This site on a bacterial SseB protein N-terminal domain-containing protein poses a mixed chemical problem. A strand offers backbone groups that need hydrogen-bond partners, while nonpolar side chains lie beside it, bordered by polar and charged ones. A binder has to accommodate all of these while holding its own fold.

Target sequence: MDFDQLVAEAQFGQSKTGEHALWKAALTLDRWYFLGAGQDDDVEPMFAQHDGKTHLLAFTDEDRAQAMAEQLEQRSGSRPAILHMDVPDAIDYLRVLDEDGQVAGVHFNNGAHAFGESLVNIIEMSKRYRG

Starting minibinder, 80 residues: NSVDLDSAEIDGNIIYVFVDLDSGTVIFFQAKSVNKEDIAEAALEVIEDFLKRIDPDDEEDIEVLMILLRSYEELEERLQ

The two are predicted to dock like this:
Amino acid sequence: MDFDQLVAEAQFGQSKTGEHALWKAALTLDRWYFLGAGQDDDVEPMFAQHDGKTHLLAFTDEDRAQAMAEQLEQRSGSRPAILHMDVPDAIDYLRVLDEDGQVAGVHFNNGAHAFGESLVNIIEMSKRYRG
Amino acid sequence: NSVDLDSAEIDGNIIYVFVDLDSGTVIFFQAKSVNKEDIAEAALEVIEDFLKRIDPDDEEDIEVLMILLRSYEELEERLQ
Repeated sequence: MDFDQLVAEAQFGQSKTGEHALWKAALTLDRWYFLGAGQDDDVEPMFAQHDGKTHLLAFTDEDRAQAMAEQLEQRSGSRPAILHMDVPDAIDYLRVLDEDGQVAGVHFNNGAHAFGESLVNIIEMSKRYRG
Repeated sequence: NSVDLDSAEIDGNIIYVFVDLDSGTVIFFQAKSVNKEDIAEAALEVIEDFLKRIDPDDEEDIEVLMILLRSYEELEERLQ
């Protein structure tokens, strides 16, 4: 699945079909990947803060997560662990984050082909594409 | 573009700081538990370290510094 191509088609917005295809692909994956943050044995998924908003940082495949972990290691000397969740478990985690009220959404694939959406909208889309 | 990744360790938490030259903003990557005071402290620490190695004739270095300084000022205003 080429998520960069899906993002490009959704961004050029010829129809609503592109955005639908992107999120259907993301929500029908087996797993989402994350970077570990925290200390010692208390590792949790890493978040991004931009313009005062906090997003869960996620990746559609392990290779993208590995590439970012390497980039972060180059500056800190410490390589974040790669975490993963089966998508149903990830959606349950999003519900917990939504109830907590401090996370605005999810930011997938950081970089030129990043895509994101609010927690509420992702949870609602998951009902449509995974039943 | 993300440019000049740096990090700071504040109270045992690593905070990564990215400067996005295209949007003129700063992005922080951190654990959920990191508070806004620690993010501001990380930004200041990154600025101080950058000032030690900045090339004043390098236009990109100056742009990075100005973006970092603006971000730090905004963070401090939110902490009032």

All structures and binding effects here come from computation, not experiment.

Initially, the binder's third strand pairs with target Phe47 and Gln49, and its first two strands lie against the target helix bearing Leu72 and Arg75. Every replacement is in the binder. Each variant is built on and compared with the reference, meaning the best design so far.

## Leu5Ile and Tyr16Trp

Leu5, in the first strand, contacts target Gln71, Leu72 and Arg75; Tyr16, in the second, contacts target Met46, Leu72 and Ser76. With Leu5Ile and Tyr16Trp, predicted affinity is neither clearly raised nor lowered, and the reference stays. Trp16 adds contact with target Pro80 and hydrogen bonds to Ser76 and the Leu72 backbone, but Ile5 only grazes Arg75. Gain and loss may cancel.

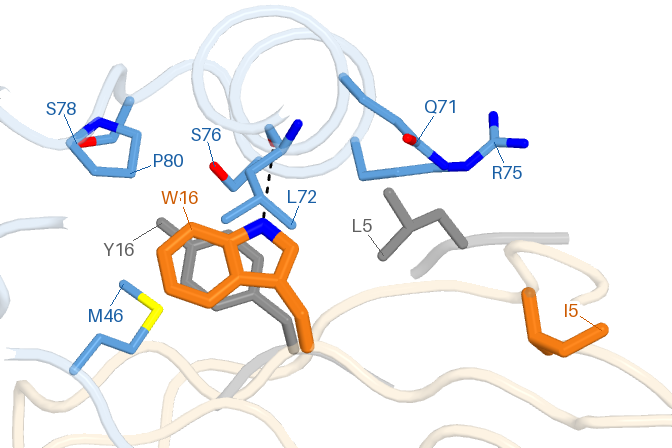
Leu5Ile and Tyr16Trp, with old side chains gray, new ones orange, and target residues including Leu72, Arg75 and Ser76 blue. In every panel, a dashed line is a polar contact in that particular model; the text follows the consensus of the predictions, so the two can differ.

## Arg78Gln

Arg78, in the binder's second helix, brushes target Asp51 and Gly52. Predicted binding strength for Arg78Gln seems level with the reference, which is retained. Gln78 keeps only a faint contact with Gly52, suggesting that this peripheral charge contributes little.

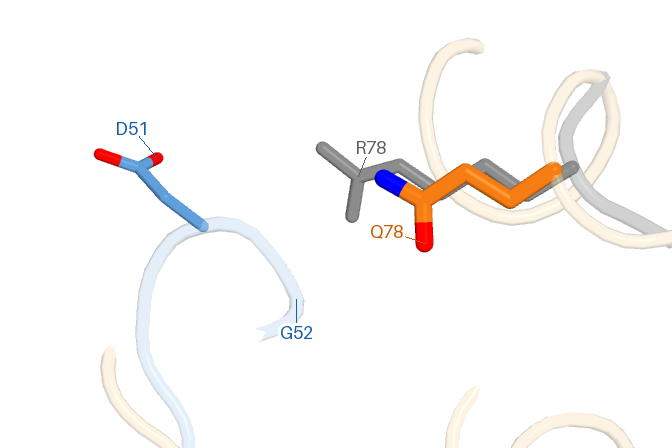
Arg78Gln beside target Asp51 and Gly52.

## Val26Thr and Gln30Glu

In the third strand, Val26 scarcely meets target Gln49 and His50, while Gln30 pairs its backbone with target Phe47. With Val26Thr and Gln30Glu, the modelled variant looks like a far worse binder and is dropped. It has no reliable placement on the target, so contacts cannot show which replacement is responsible.

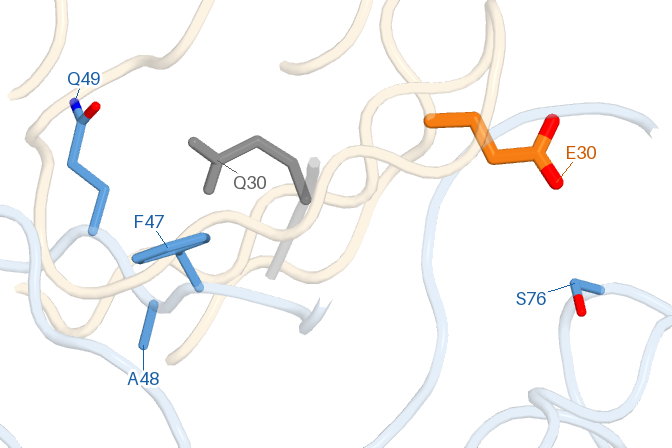
Gln30Glu overlaid on the reference pose, with target Phe47, Ala48, Gln49 and Ser76.

## Leu5Ile and Ile27Thr

Leu5 lies against the target helix, and third-strand Ile27 against target His50. Leu5Ile and Ile27Thr are evaluated together, and the computed call is favorable, making this the reference. Thr27 hydrogen-bonds to His50, while Ile5 loses target Leu72 but keeps Gln71 and Arg75, including a backbone hydrogen bond to the latter. A hydroxyl plausibly suits the polar imidazole, although neither replacement is tested alone.

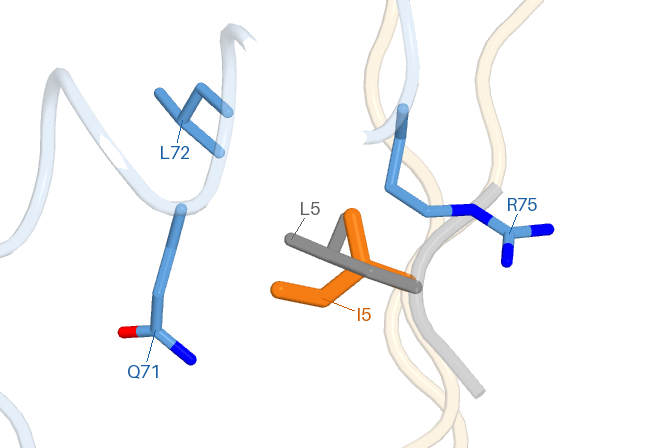
Leu5Ile with target Gln71, Leu72 and Arg75.

## Phe28Leu

Third-strand Phe28 pairs with target Gln49, backbone to backbone. In the prediction, Phe28Leu seems to bind far less strongly than the reference and is discarded. No dependable bound arrangement emerges. Leucine could make the same backbone bond, so the ring may instead support the binder's own fold.

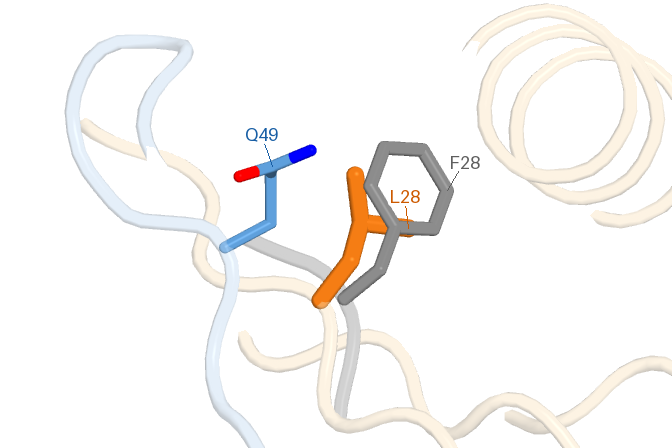
Phe28Leu with target Gln49.

## Phe29Leu and Arg78Glu

Phe29 projects from the third strand onto target Met46, Ala48, Leu57, Met68 and Leu72; in this reference, Arg78 forms a salt bridge with target Asp51. The predicted consequence of Phe29Leu with Arg78Glu is weakened binding, and neither is kept. Leu29 misses Met46 and Met68, the bridge disappears, and binder Thr27 loses its hydrogen bond. New contacts from binder Phe18 to target Met68 and binder Thr27 to target Ala48 apparently fail to compensate. Leucine probably underfills the patch, though the charge reversal may contribute.

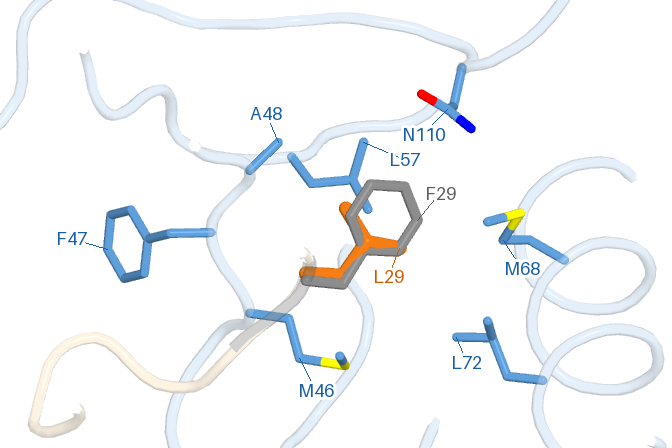
Phe29Leu among target Met46, Ala48, Leu57, Met68 and Leu72.

## Phe18Ser and Arg78Tyr

Consider Phe18Ser and Arg78Tyr, which replace a second-strand ring touching target Leu72 and the arginine bridging to target Asp51. Expected affinity is essentially unchanged, and the reference stands. Neither new residue holds a steady target contact. Binder Thr27 loses its hydrogen bond, Phe29 trades target Leu72 for Asn110, and binder Ile5 and Ala31 pick up target Leu72 and Glu44, respectively. Both old side chains appear dispensable.

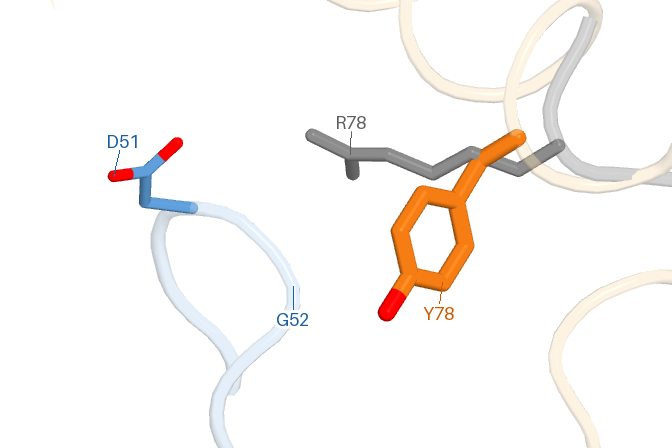
Arg78Tyr with target Asp51 and Gly52.

## Phe28Asn and Phe29Tyr

Phe28 pairs with target Gln49, and Phe29 covers the target's nonpolar patch. With Phe28Asn and Phe29Tyr, computed binding strength seems far lower, so the reference stays. The complex cannot be placed with confidence. Both replacements add polarity where burial may be costly, but their effects cannot be separated.

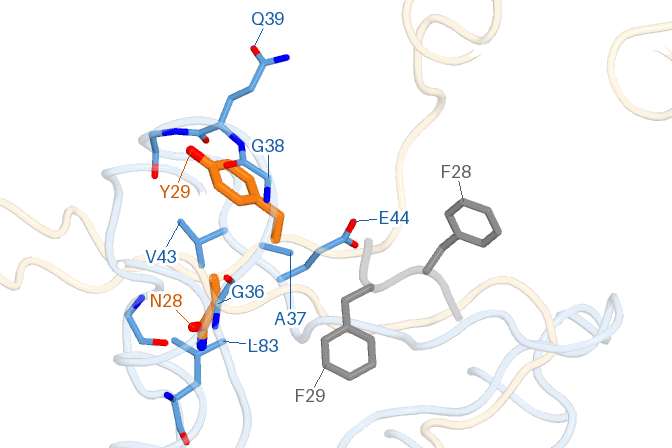
Phe28Asn and Phe29Tyr overlaid on the reference pose, with target residues including Ala37, Val43 and Glu44.

## Phe28Met

Phe28Met puts a flexible, nonpolar chain on the residue paired with target Gln49. The modelled variant looks like a much worse binder and is set aside. It finds no convincing position on the target, suggesting that hydrophobicity alone cannot substitute for the ring.

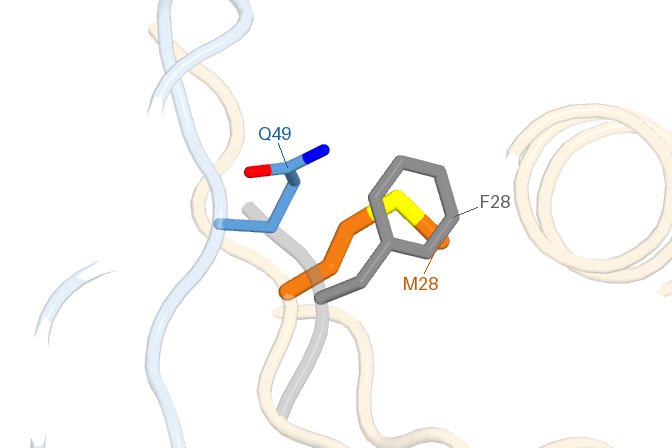
Phe28Met beside target Gln49.

## Asp6Glu and Phe28Val

First-strand Asp6 grazes target Arg75, while Phe28 bonds to the target Gln49 backbone. The computed call on Asp6Glu with Phe28Val is strongly unfavorable, and both are dropped. The bound geometry is uncertain. Valine generally suits strands, but the earlier single replacements suggest that losing the ring could suffice to explain this.

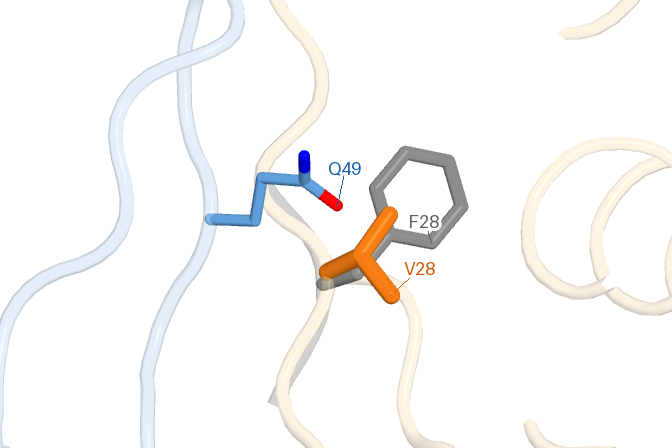
Phe28Val with target Gln49.

## Gln30Arg

Gln30 engages target Phe47 through backbone pairing. The Gln30Arg variant is predicted to bind more strongly and becomes the reference. Arg30 preserves the pairing and adds hydrogen bonds to target Gln49 and Thr54. Its length and guanidinium donors probably let it reach polar partners that glutamine misses.

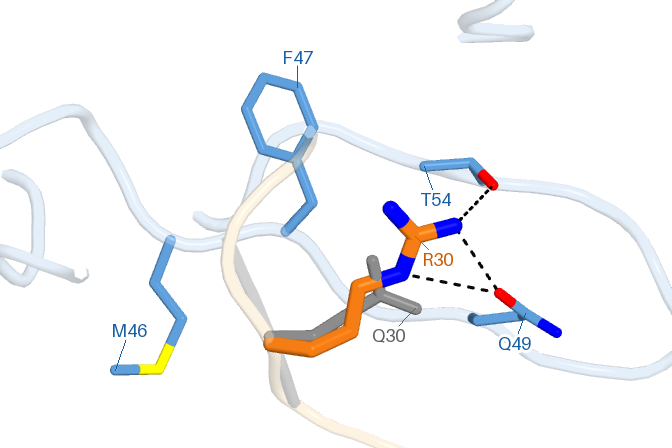
Gln30Arg with target Phe47, Gln49 and Thr54.

## Val26Thr

Val26 makes only glancing contact with target Gln49 and His50. The expected consequence of Val26Thr alone is greatly weakened binding, so valine stays. Thr26 touches the same residues just as lightly, leaving the loss unexplained by contacts. A hydroxyl may disturb the binder's internal packing, which could also account for the earlier result with Gln30Glu.

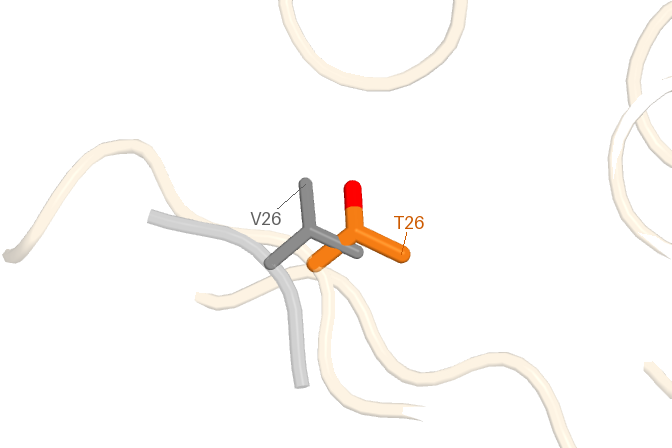
Val26Thr, with no target residue near enough to be drawn.

## Asp6Thr and Tyr16Asp

Asp6 skims target Arg75; Tyr16 rests on target Met46, Leu72 and Ser76, now hydrogen-bonding to the last. With Asp6Thr and Tyr16Asp, predicted affinity is sharply lowered, and neither is kept. Thr6 still skims Arg75, but Asp16 retains only Leu72. Binder Ile5 releases target Arg75, which binder Asp4 now touches. A short carboxylate likely suits this nonpolar surface poorly, though it is not tested alone.

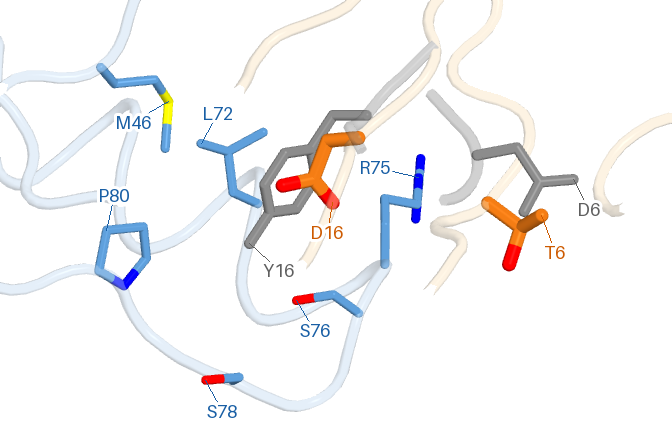
Asp6Thr and Tyr16Asp with target Met46, Leu72, Arg75 and Ser76.

## Phe28Ile and Ile39Thr

Phe28 pairs with target Gln49, which Ile39 in the binder's first helix just reaches. Modelled binding strength for Phe28Ile with Ile39Thr seems far lower, and the reference holds. Both contacts persist, although binder Arg30 loses its bond to target Thr54. So small a change hardly explains the result; poorer packing within the binder might.

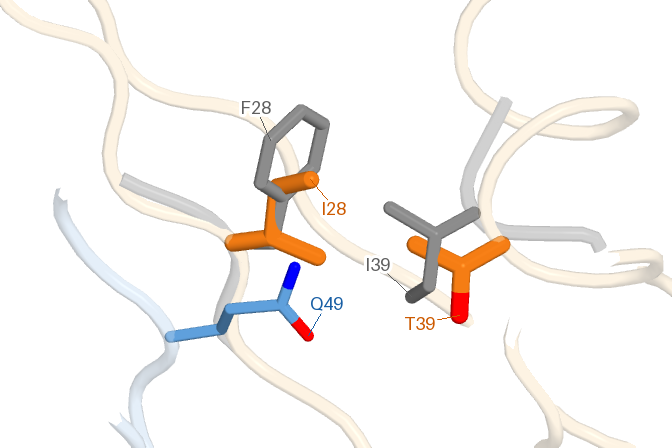
Phe28Ile and Ile39Thr with target Gln49.

## Tyr16Phe and Arg30Ile

Tyr16 hydrogen-bonds to target Ser76, and Arg30 to target Gln49 and Thr54. With Tyr16Phe and Arg30Ile, the variant looks like a far worse binder in the prediction and is dropped. No trustworthy pose results. Both replacements remove hydrogen-bonding groups, and either loss could matter.

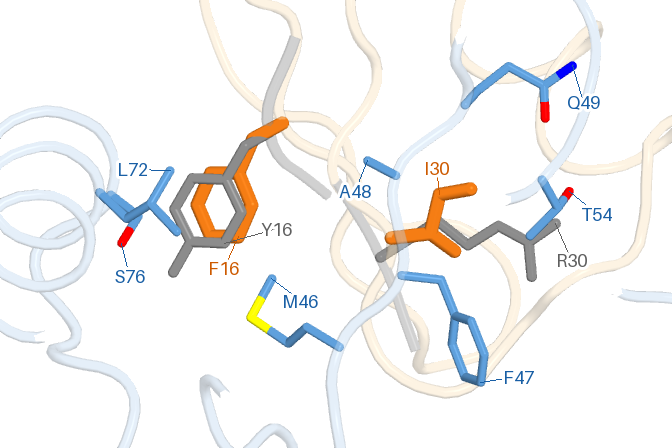
Tyr16Phe and Arg30Ile with target residues including Gln49, Thr54, Leu72 and Ser76.

## Lys32Gln and Arg78Tyr

Lys32, in the loop after the third strand, lies against target Phe47, Leu97 and Val103, forms a salt bridge with Asp100 and bonds through its backbone to Glu44. Arg78 now only brushes target Asp51 and Gly52. For Lys32Gln with Arg78Tyr, the computed call is strongly unfavorable, and the reference stays. Gln32 keeps only Phe47, Tyr78 has no stable partner, and binder Tyr16 loses its bond to target Ser76. Since Arg78Tyr is tolerated in an earlier pair, reduced packing at position 32 is the likelier cause.

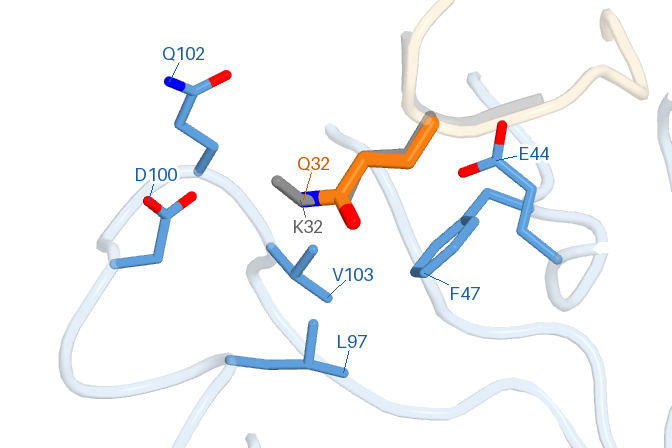
Lys32Gln with target Glu44, Phe47, Leu97, Asp100 and Val103.

## Ala31Leu and Lys32Val

In the same loop, Ala31 touches target Ala37 and Glu44, while Lys32 stretches across target Phe47, Leu97 and Val103. With Ala31Leu and Lys32Val, the variant is predicted to bind far less strongly and is discarded. Its placement is unresolved. Leucine may crowd its site, or valine may be too short for its own.

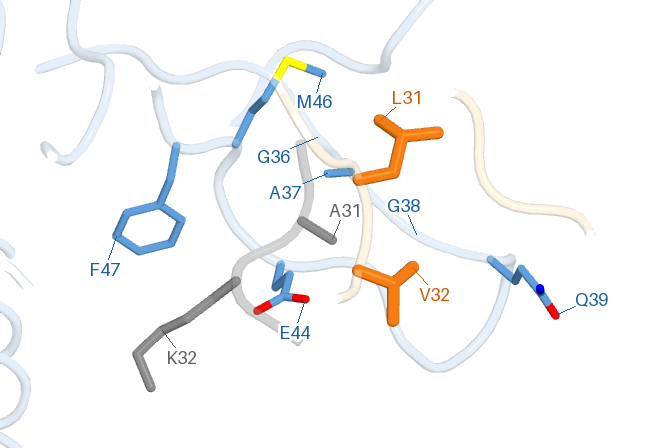
Ala31Leu and Lys32Val overlaid on the reference pose, with target Ala37, Glu44 and Phe47.

## Ala31Pro and Lys32Leu

Ala31Pro and Lys32Leu replace the same residues, which meet target Ala37 and Glu44 and the surface around target Phe47. The predicted consequence is strengthened binding, and both are kept. Pro31 retains alanine's contacts, and Leu32 keeps target Phe47, Val103 and the backbone bond to Glu44. Contacts with target Leu97 and Asp100 go, as does binder Arg30's bond to target Thr54, so contacts alone do not explain the gain. Proline may stiffen the loop while leucine supplies nonpolar reach, but neither can take sole credit.

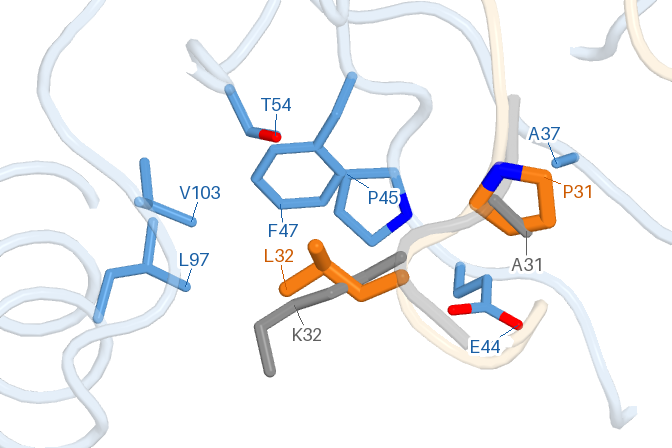
Ala31Pro and Lys32Leu with target Ala37, Glu44, Phe47 and Val103.

## What the target wants

The best design carries Leu5Ile, Ile27Thr, Gln30Arg, Ala31Pro and Lys32Leu. It is predicted to bind far better than the start, with a confidently modelled interface.

Final sequence: NSVDIDSAEIDGNIIYVFVDLDSGTVTFFRPLSVNKEDIAEAALEVIEDFLKRIDPDDEEDIEVLMILLRSYEELEERLQ

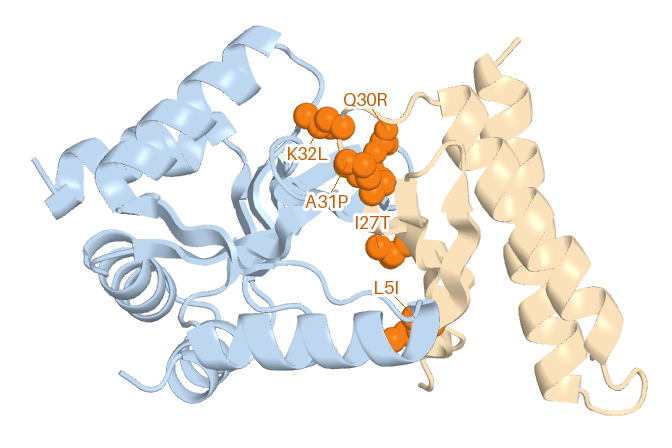
The final complex, with the target pale blue, the binder pale orange, and side chains that differ from the start as orange spheres.

The predictions favor a strand that pairs with target Gln49 and Phe47 through binder positions 28 and 30. Beside it, they favor phenylalanine at 29 and an aromatic hydrogen-bond donor at 16, covering target Met46 and Leu72. Arginine at 30, reaching target Gln49, is the only gain traced to a single replacement. Support for isoleucine at 5 against target Arg75, threonine at 27 against target His50, compact proline at 31 and nonpolar leucine at 32 comes from pairs. Positions 18 and 78 appear tolerant.

The predictions argue most directly against replacing binder Phe28 or making Val26 polar, although neither side chain does much at the interface. Paired replacements also caution against a smaller or more polar residue at 29, aspartate at 16, isoleucine at 30, bulk at 31, and glutamine or valine at 32.